The starting design is an 81-residue helical minibinder that lays its first helix against the target, a bacterial DUF5678 domain-containing protein. Nothing here is measured at the bench: every structure and every outcome is a computed prediction.

Target sequence: MKLPTTNEEMEAIYNRYVKPLEGQYWGKFVAVCLDGRVLLGDDELQLFQEALHQFGSGNFVMMRVGLKAVGKIR

Starting binder: MTEEEKEQFVYAILNSVYWQLPDPEKEEFQEIYDKAEENEDGDLEELLEALEELIEEVDNEDAKIILEDAYETIKSLIESQ

This is the structural model for those sequences.
Amino acid sequence: MKLPTTNEEMEAIYNRYVKPLEGQYWGKFVAVCLDGRVLLGDDELQLFQEALHQFGSGNFVMMRVGLKAVGKIR
Amino acid sequence: MTEEEKEQFVYAILNSVYWQLPDPEKEEFQEIYDKAEENEDGDLEELLEALEELIEEVDNEDAKIILEDAYETIKSLIESQ
């Protein structure tokens, strides 16, 4: 399994590939390949298995559309 | 689902949790993540105990929900055999 090296890299992946999906797919699970391919699903485990098959181990991250805890400042 | 796939799924969940958490809770969660990575044979029961302890310590309601969801997902994976 490969992780982004920083929280900033995860934020960039989200803003680039997941943010555009918020209007239509809020709350969906998403697997984001490091090359920008995206899979969506309602079942996190099933989506993971599909992403593993299509993208390969260490080549994707799991996220959720729109569901991120905002920091303490708000 | 193979044992390797279960481990990979657990790590994917932990990575997602790390990203979702606010900064203070990220630091506490990092220790759980590091311990899981260090223990390659993957004692998921120990991981669940660590998550339970963190859930009890966290005051941020949004962080609690994120951690509780991860706990239940990993617990269901263990129980599914």

The binder's Met1, Glu5, Phe9, Ala12 and Ile13 rest along a target helix bearing Glu44, Leu45, Phe48 and Leu52. Farther along, binder Trp19 nestles among target Met10, Tyr14, Met63 and Lys68. Each round makes swaps in the best design so far, called the template. From here on, residues belong to the binder unless marked as the target's.

Round 1. Does Q8E/F9Y/Y11V loosen the binder's hold on the target?

Prediction: Yes, by a lot. All three swaps lie in the first helix, where Gln8 grazes the target, Phe9 presses against target Glu44, Leu45 and Phe48, and Tyr11 meets target Met1. The variant cannot be placed reliably, so there are no new contacts to inspect. The starting design stays the template.

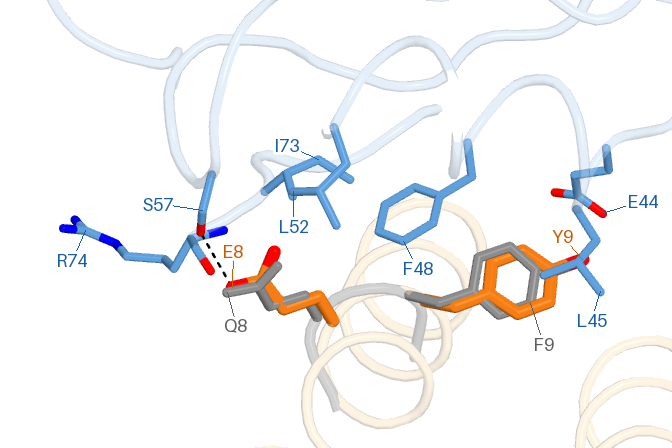
F9Y and Q8E near target Glu44, Leu45, Phe48 and Ser57, with old side chains gray, new ones orange and target residues blue. In every panel, a dashed line is a polar contact in that particular model; only those that persist from model to model count as bonds in the text.

Round 2. Is it fair to say that F9V/I13Y outperforms the template?

Prediction: No, it falls far short. Valine offers much less surface than Phe9 to target Leu45 and Phe48, while tyrosine puts a bulky ring where Ile13 touches target Glu44. Either might explain why no convincing binding arrangement emerges, and both are dropped.

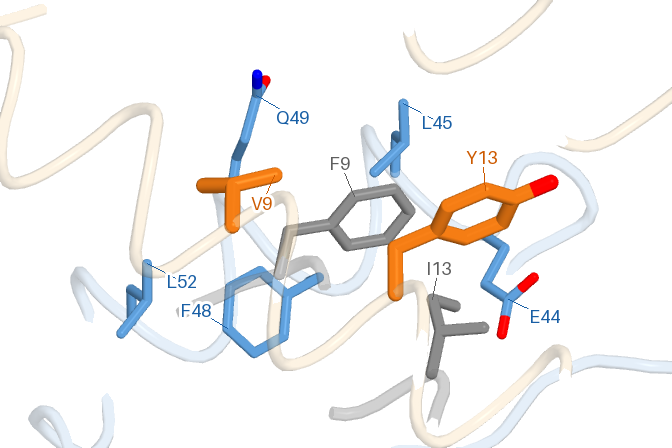
F9V and I13Y beside target Glu44, Leu45 and Phe48.

Round 3. Is F9Y/Q20N/I66Q favourable or unfavourable for binding?

Prediction: Strongly unfavourable. In the template, Gln20 makes a backbone hydrogen bond with target Ala69, which Ile66 touches from the fourth helix. The variant again has no dependable placement and is discarded. Every setback so far replaces Phe9, suggesting that its greasy patch suits a plain aromatic ring, though that position never changes alone.

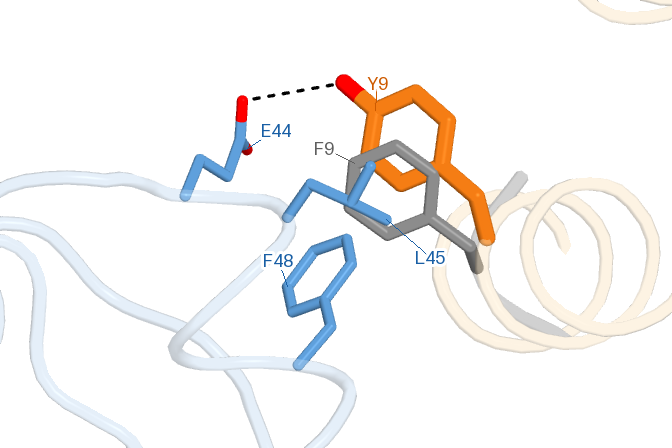
F9Y with target Glu44, Leu45 and Phe48.

Round 4. Up, down or flat: where does binding go after K6M?

Prediction: Flat. Position 6 is on the first helix, but neither lysine nor methionine keeps in touch with the target. Lys6 stays.

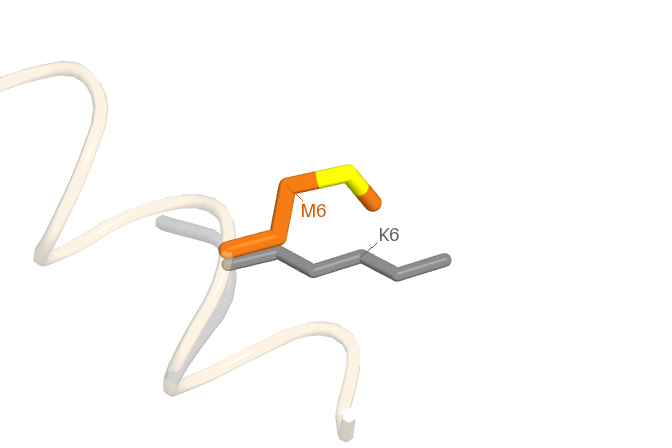
K6M, with no target residue near enough to show.

Round 5. Does S16R weaken the binder's grip?

Prediction: No, the grip becomes firmer. Ser16, on the first helix, only brushes target Met62 and Met63. Arginine lies against both and forms a salt bridge with target Glu44, so its length and positive charge probably both help. Nearby, Trp19 and Gln20 gain hydrogen bonds to the target, while Tyr11 and Ile13 lose their packing. This becomes the template.

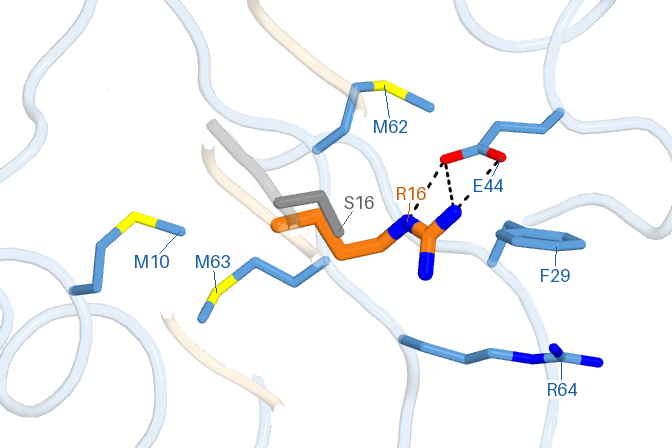
S16R among target Glu44, Met62 and Met63.

Round 6. Does Q20L/E27G beat the template?

Prediction: No, it underperforms. At the end of the first helix, Leu20 trades glutamine's hydrogen bonds with the backbone of target Leu67 and Ala69 for packing against target Leu67 and Lys68. Position 27 has no lasting contact either way, but glycine may destabilise the second helix. The effects cannot be separated, and the pair is set aside.

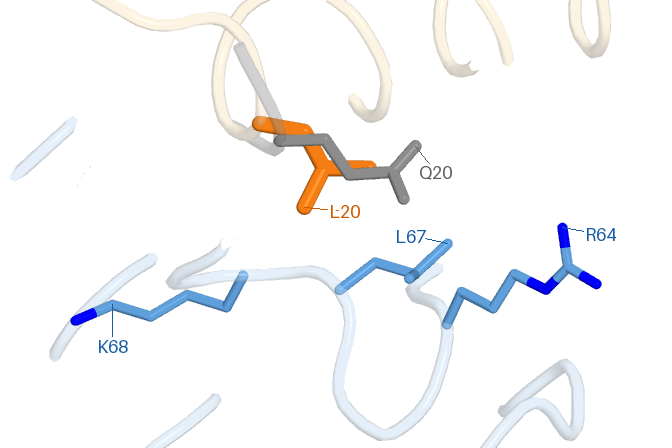
Q20L near target Arg64, Leu67 and Lys68.

Round 7. Does A12L help or hurt binding?

Prediction: Neither; it looks neutral. Ala12 already touches target Phe48 and Met62, and leucine extends that hydrophobic contact to target Phe60. The extra packing brings no clear gain, for reasons the contacts do not reveal. The template stands.

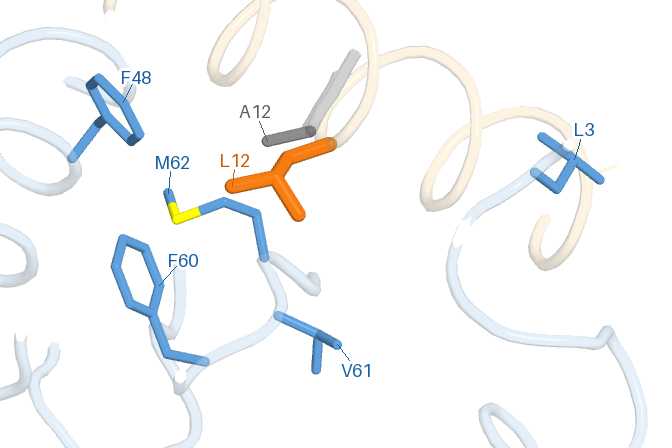
A12L facing target Phe48, Phe60 and Met62.

Round 8. Is binding up, down or flat with A12N/R16S/E37I?

Prediction: Far down. Polar Asn12 loses touch with target Phe48, Ser16 gives up the salt bridge to target Glu44, and Ile37 in the second helix loses glutamate's contact with target Lys2. Removing Arg16 probably contributes, given round 5, but the others may too. None is kept.

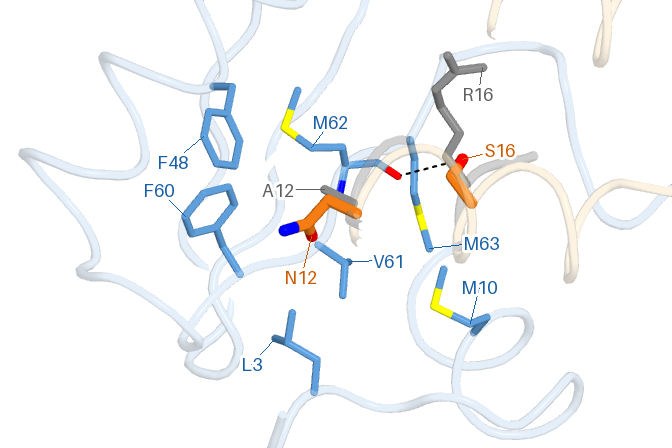
R16S and A12N near target Phe48, Met62 and Met63.

Round 9. Does A12L/Q20L/T73S reduce the hold on the target?

Prediction: No, the hold tightens. Leu12 sits against target Phe48 and Met62, and Leu20 again exchanges hydrogen bonds for packing against target Leu67 and Lys68. In the fourth helix, Ser73 hydrogen-bonds to target Glu44, which threonine only skims. No single swap can take the credit, but Leu20 is evidently acceptable in this company. All three enter the template.

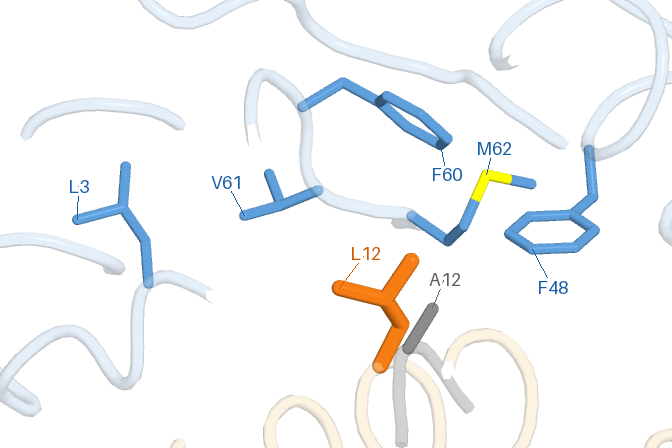
A12L beside target Phe48, Phe60 and Met62.

Round 10. Can we say that E5D/Y11V outdoes the template?

Prediction: Yes, it comes out ahead. The shorter Asp5 keeps glutamate's contact with target Leu52. Val11 settles against target Pro4, whereas tyrosine only grazes target Lys2. Asn15 also gains a hydrogen bond to the backbone of target Thr5, and Tyr18 reaches target Asn7. Perhaps a smaller residue at 11 lets the target's N-terminal loop fit more closely. Both swaps carry forward.

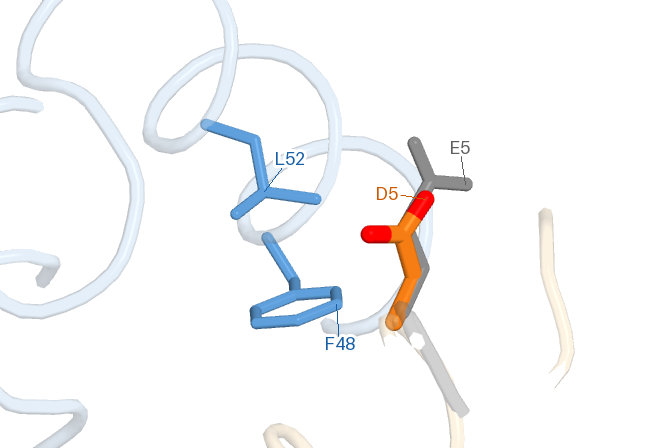
E5D near target Phe48 and Leu52.

Round 11. Is Q8E on its own favourable or unfavourable?

Prediction: Neither; it appears neutral. Glutamate preserves glutamine's contacts with target Phe48 and Ser57 and adds a hydrogen bond to the backbone of target Gly58. Meanwhile, Asn15 loses its packing against target Pro4 and its bond to target Thr5, possibly cancelling the gain. The template is unchanged.

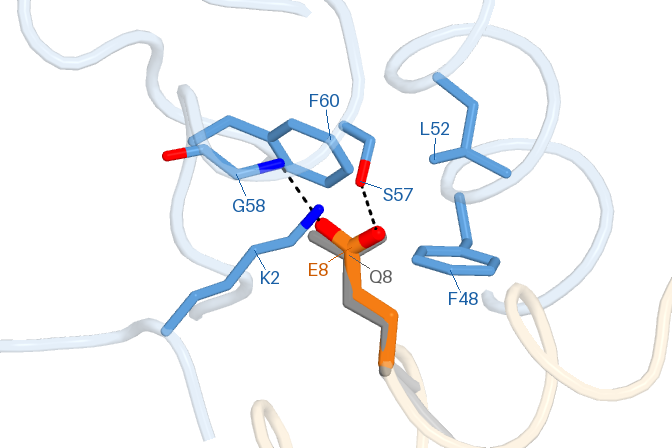
Q8E beside target Phe48, Ser57 and Gly58.

Round 12. Up, down or flat after Q8E/Y33I?

Prediction: Up. Glu8 again bonds to target Gly58. In the second helix, Ile33 gives up tyrosine's hydrogen bond to the backbone of target Lys2, but touches target Leu3 as well as target Met1. Since Q8E alone is neutral, the gain likely comes from isoleucine's fit with these hydrophobic residues, by itself or together with Glu8. Both join the template.

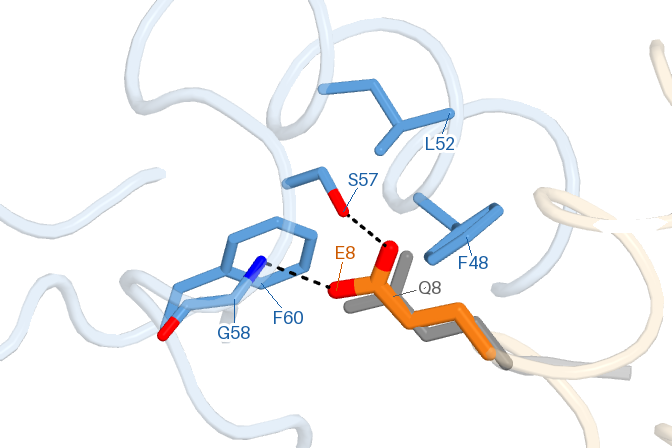
Q8E with target Phe48, Ser57, Gly58 and Phe60.

Round 13. Does K6M loosen the hold of this template?

Prediction: No, the hold is essentially unaffected. As before, neither side chain engages the target steadily, so Lys6 remains.

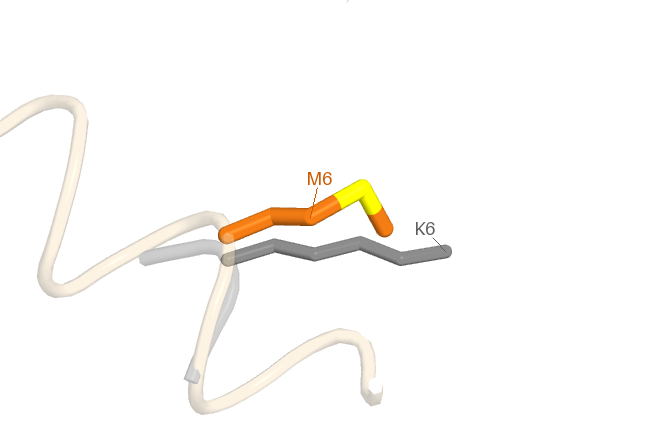
K6M, with the target too distant to appear.

Round 14. Does V17A/Y18Q/E52Q outperform the template?

Prediction: No, it is on par. Position 17 in the first helix and position 52 in the third stay out of the interface. Gln18 keeps tyrosine's contact with target Leu3 but loses target Asn7, suggesting that the ring is dispensable. The swaps are left behind.

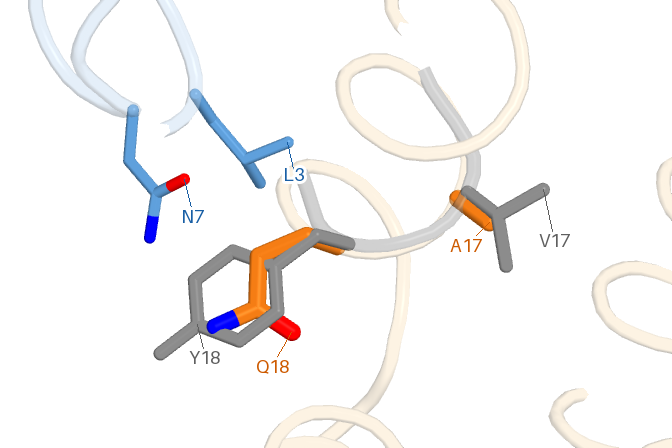
Y18Q and V17A with target Leu3 and Asn7.

Round 15. Is D69G/S76T good or bad for binding?

Prediction: Neither; little changes. In the fourth helix, Gly69 removes a salt bridge with target Arg64, but also a negative charge close to target Glu44. Thr76 leans on target Leu45, which serine hardly reaches. Gains and losses may balance, and the template stays.

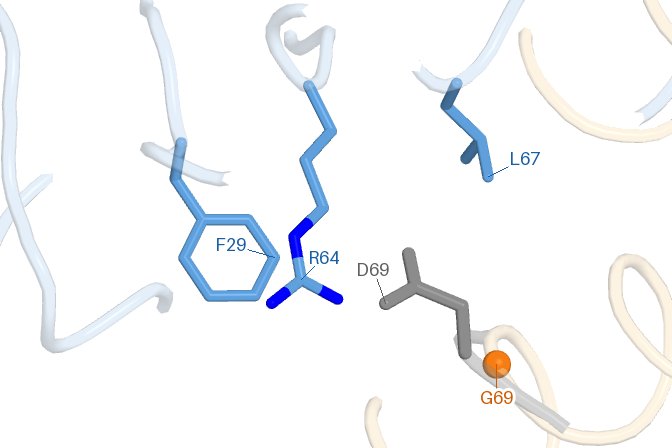
D69G near target Phe29, Arg64 and Leu67.

Round 16. Does binding rise, fall or stay flat with A36I?

Prediction: It stays flat. Neither alanine nor the larger isoleucine makes lasting target contact from this spot in the second helix. Ala36 is retained.

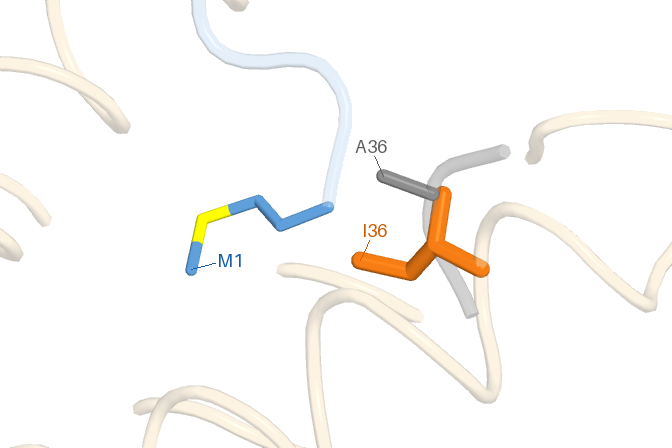
A36I with target Met1.

Round 17. Does E8Q/L12A/N15Q weaken the grip?

Prediction: Yes, the grip is weaker. Gln8 loses the bond to target Gly58, and Ala12 no longer reaches target Phe48 or Phe60. Gln15 adds a hydrogen bond to target Thr5 and shifts its packing from target Leu3 to target Met10. Lost hydrophobic contact is a plausible cause, although alanine and leucine at 12 perform alike in round 7. The template is kept.

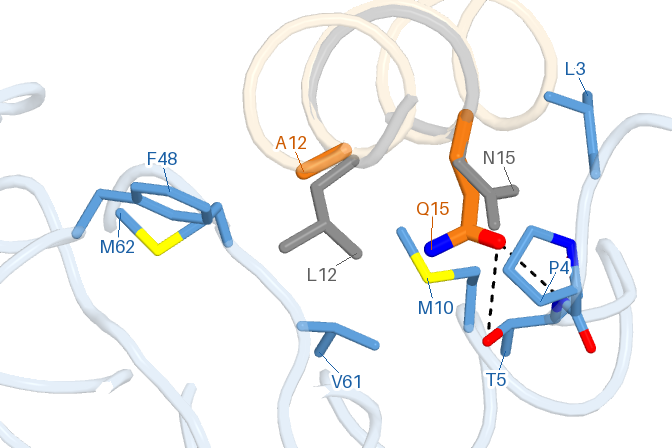
N15Q and L12A among target Leu3, Thr5, Met10, Phe48 and Met62.

Round 18. Is it fair to say that L51I/E61P beats the template?

Prediction: No, the two are about level. These positions, in the third and fourth helices, have no sustained target contact before or after. Neither swap is adopted.

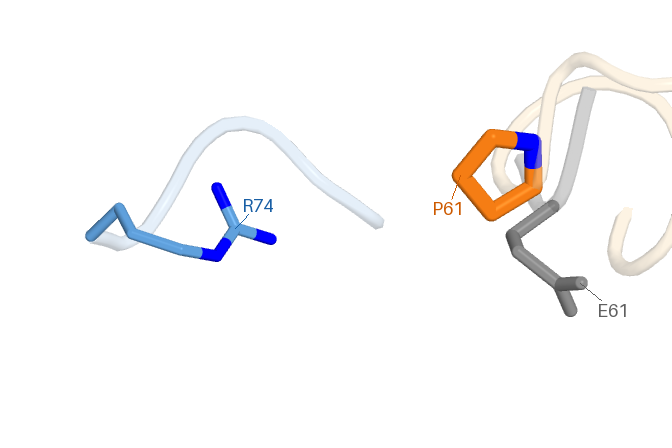
E61P with target Arg74.

The best design overall is the template from round 12, carrying E5D/Q8E/Y11V/A12L/S16R/Q20L/Y33I/T73S. It is predicted to bind far better than the start, and its interface is modelled with confidence.

Final binder: MTEEDKEEFVVLILNRVYWLLPDPEKEEFQEIIDKAEENEDGDLEELLEALEELIEEVDNEDAKIILEDAYESIKSLIESQ

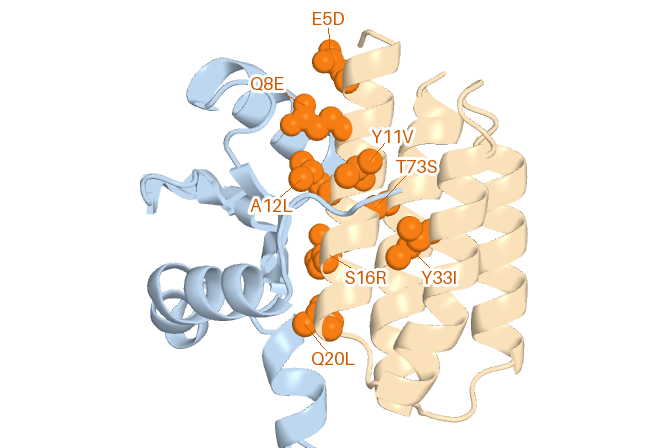
The final complex, with the target pale blue, the binder pale orange and side chains that differ from the start as orange spheres.

What does this target want? The predictions favour a first helix with a hydrophobic face: Phe9 against target Leu45 and Phe48, Leu12 against target Phe48, Phe60 and Met62, and Trp19 among target Met10, Tyr14 and Met63. Trp19 is never swapped, so its role is inferred from contacts alone. The clearest single gain is a long, positive side chain at 16 that reaches target Glu44.

Around that core, the favoured designs place compact hydrophobic residues at 11 and 33 against the target's N-terminal loop, and leucine at 20 beside target Leu67. Polar Glu8, Asn15 and Ser73 supply hydrogen bonds. The swaps among these succeed in groups, so their individual worth is less certain.

The predictions argue against combinations that replace Phe9, remove Arg16 or pull position 12 away from target Phe48. They also give little reason to expect gains from positions that never settle against the target.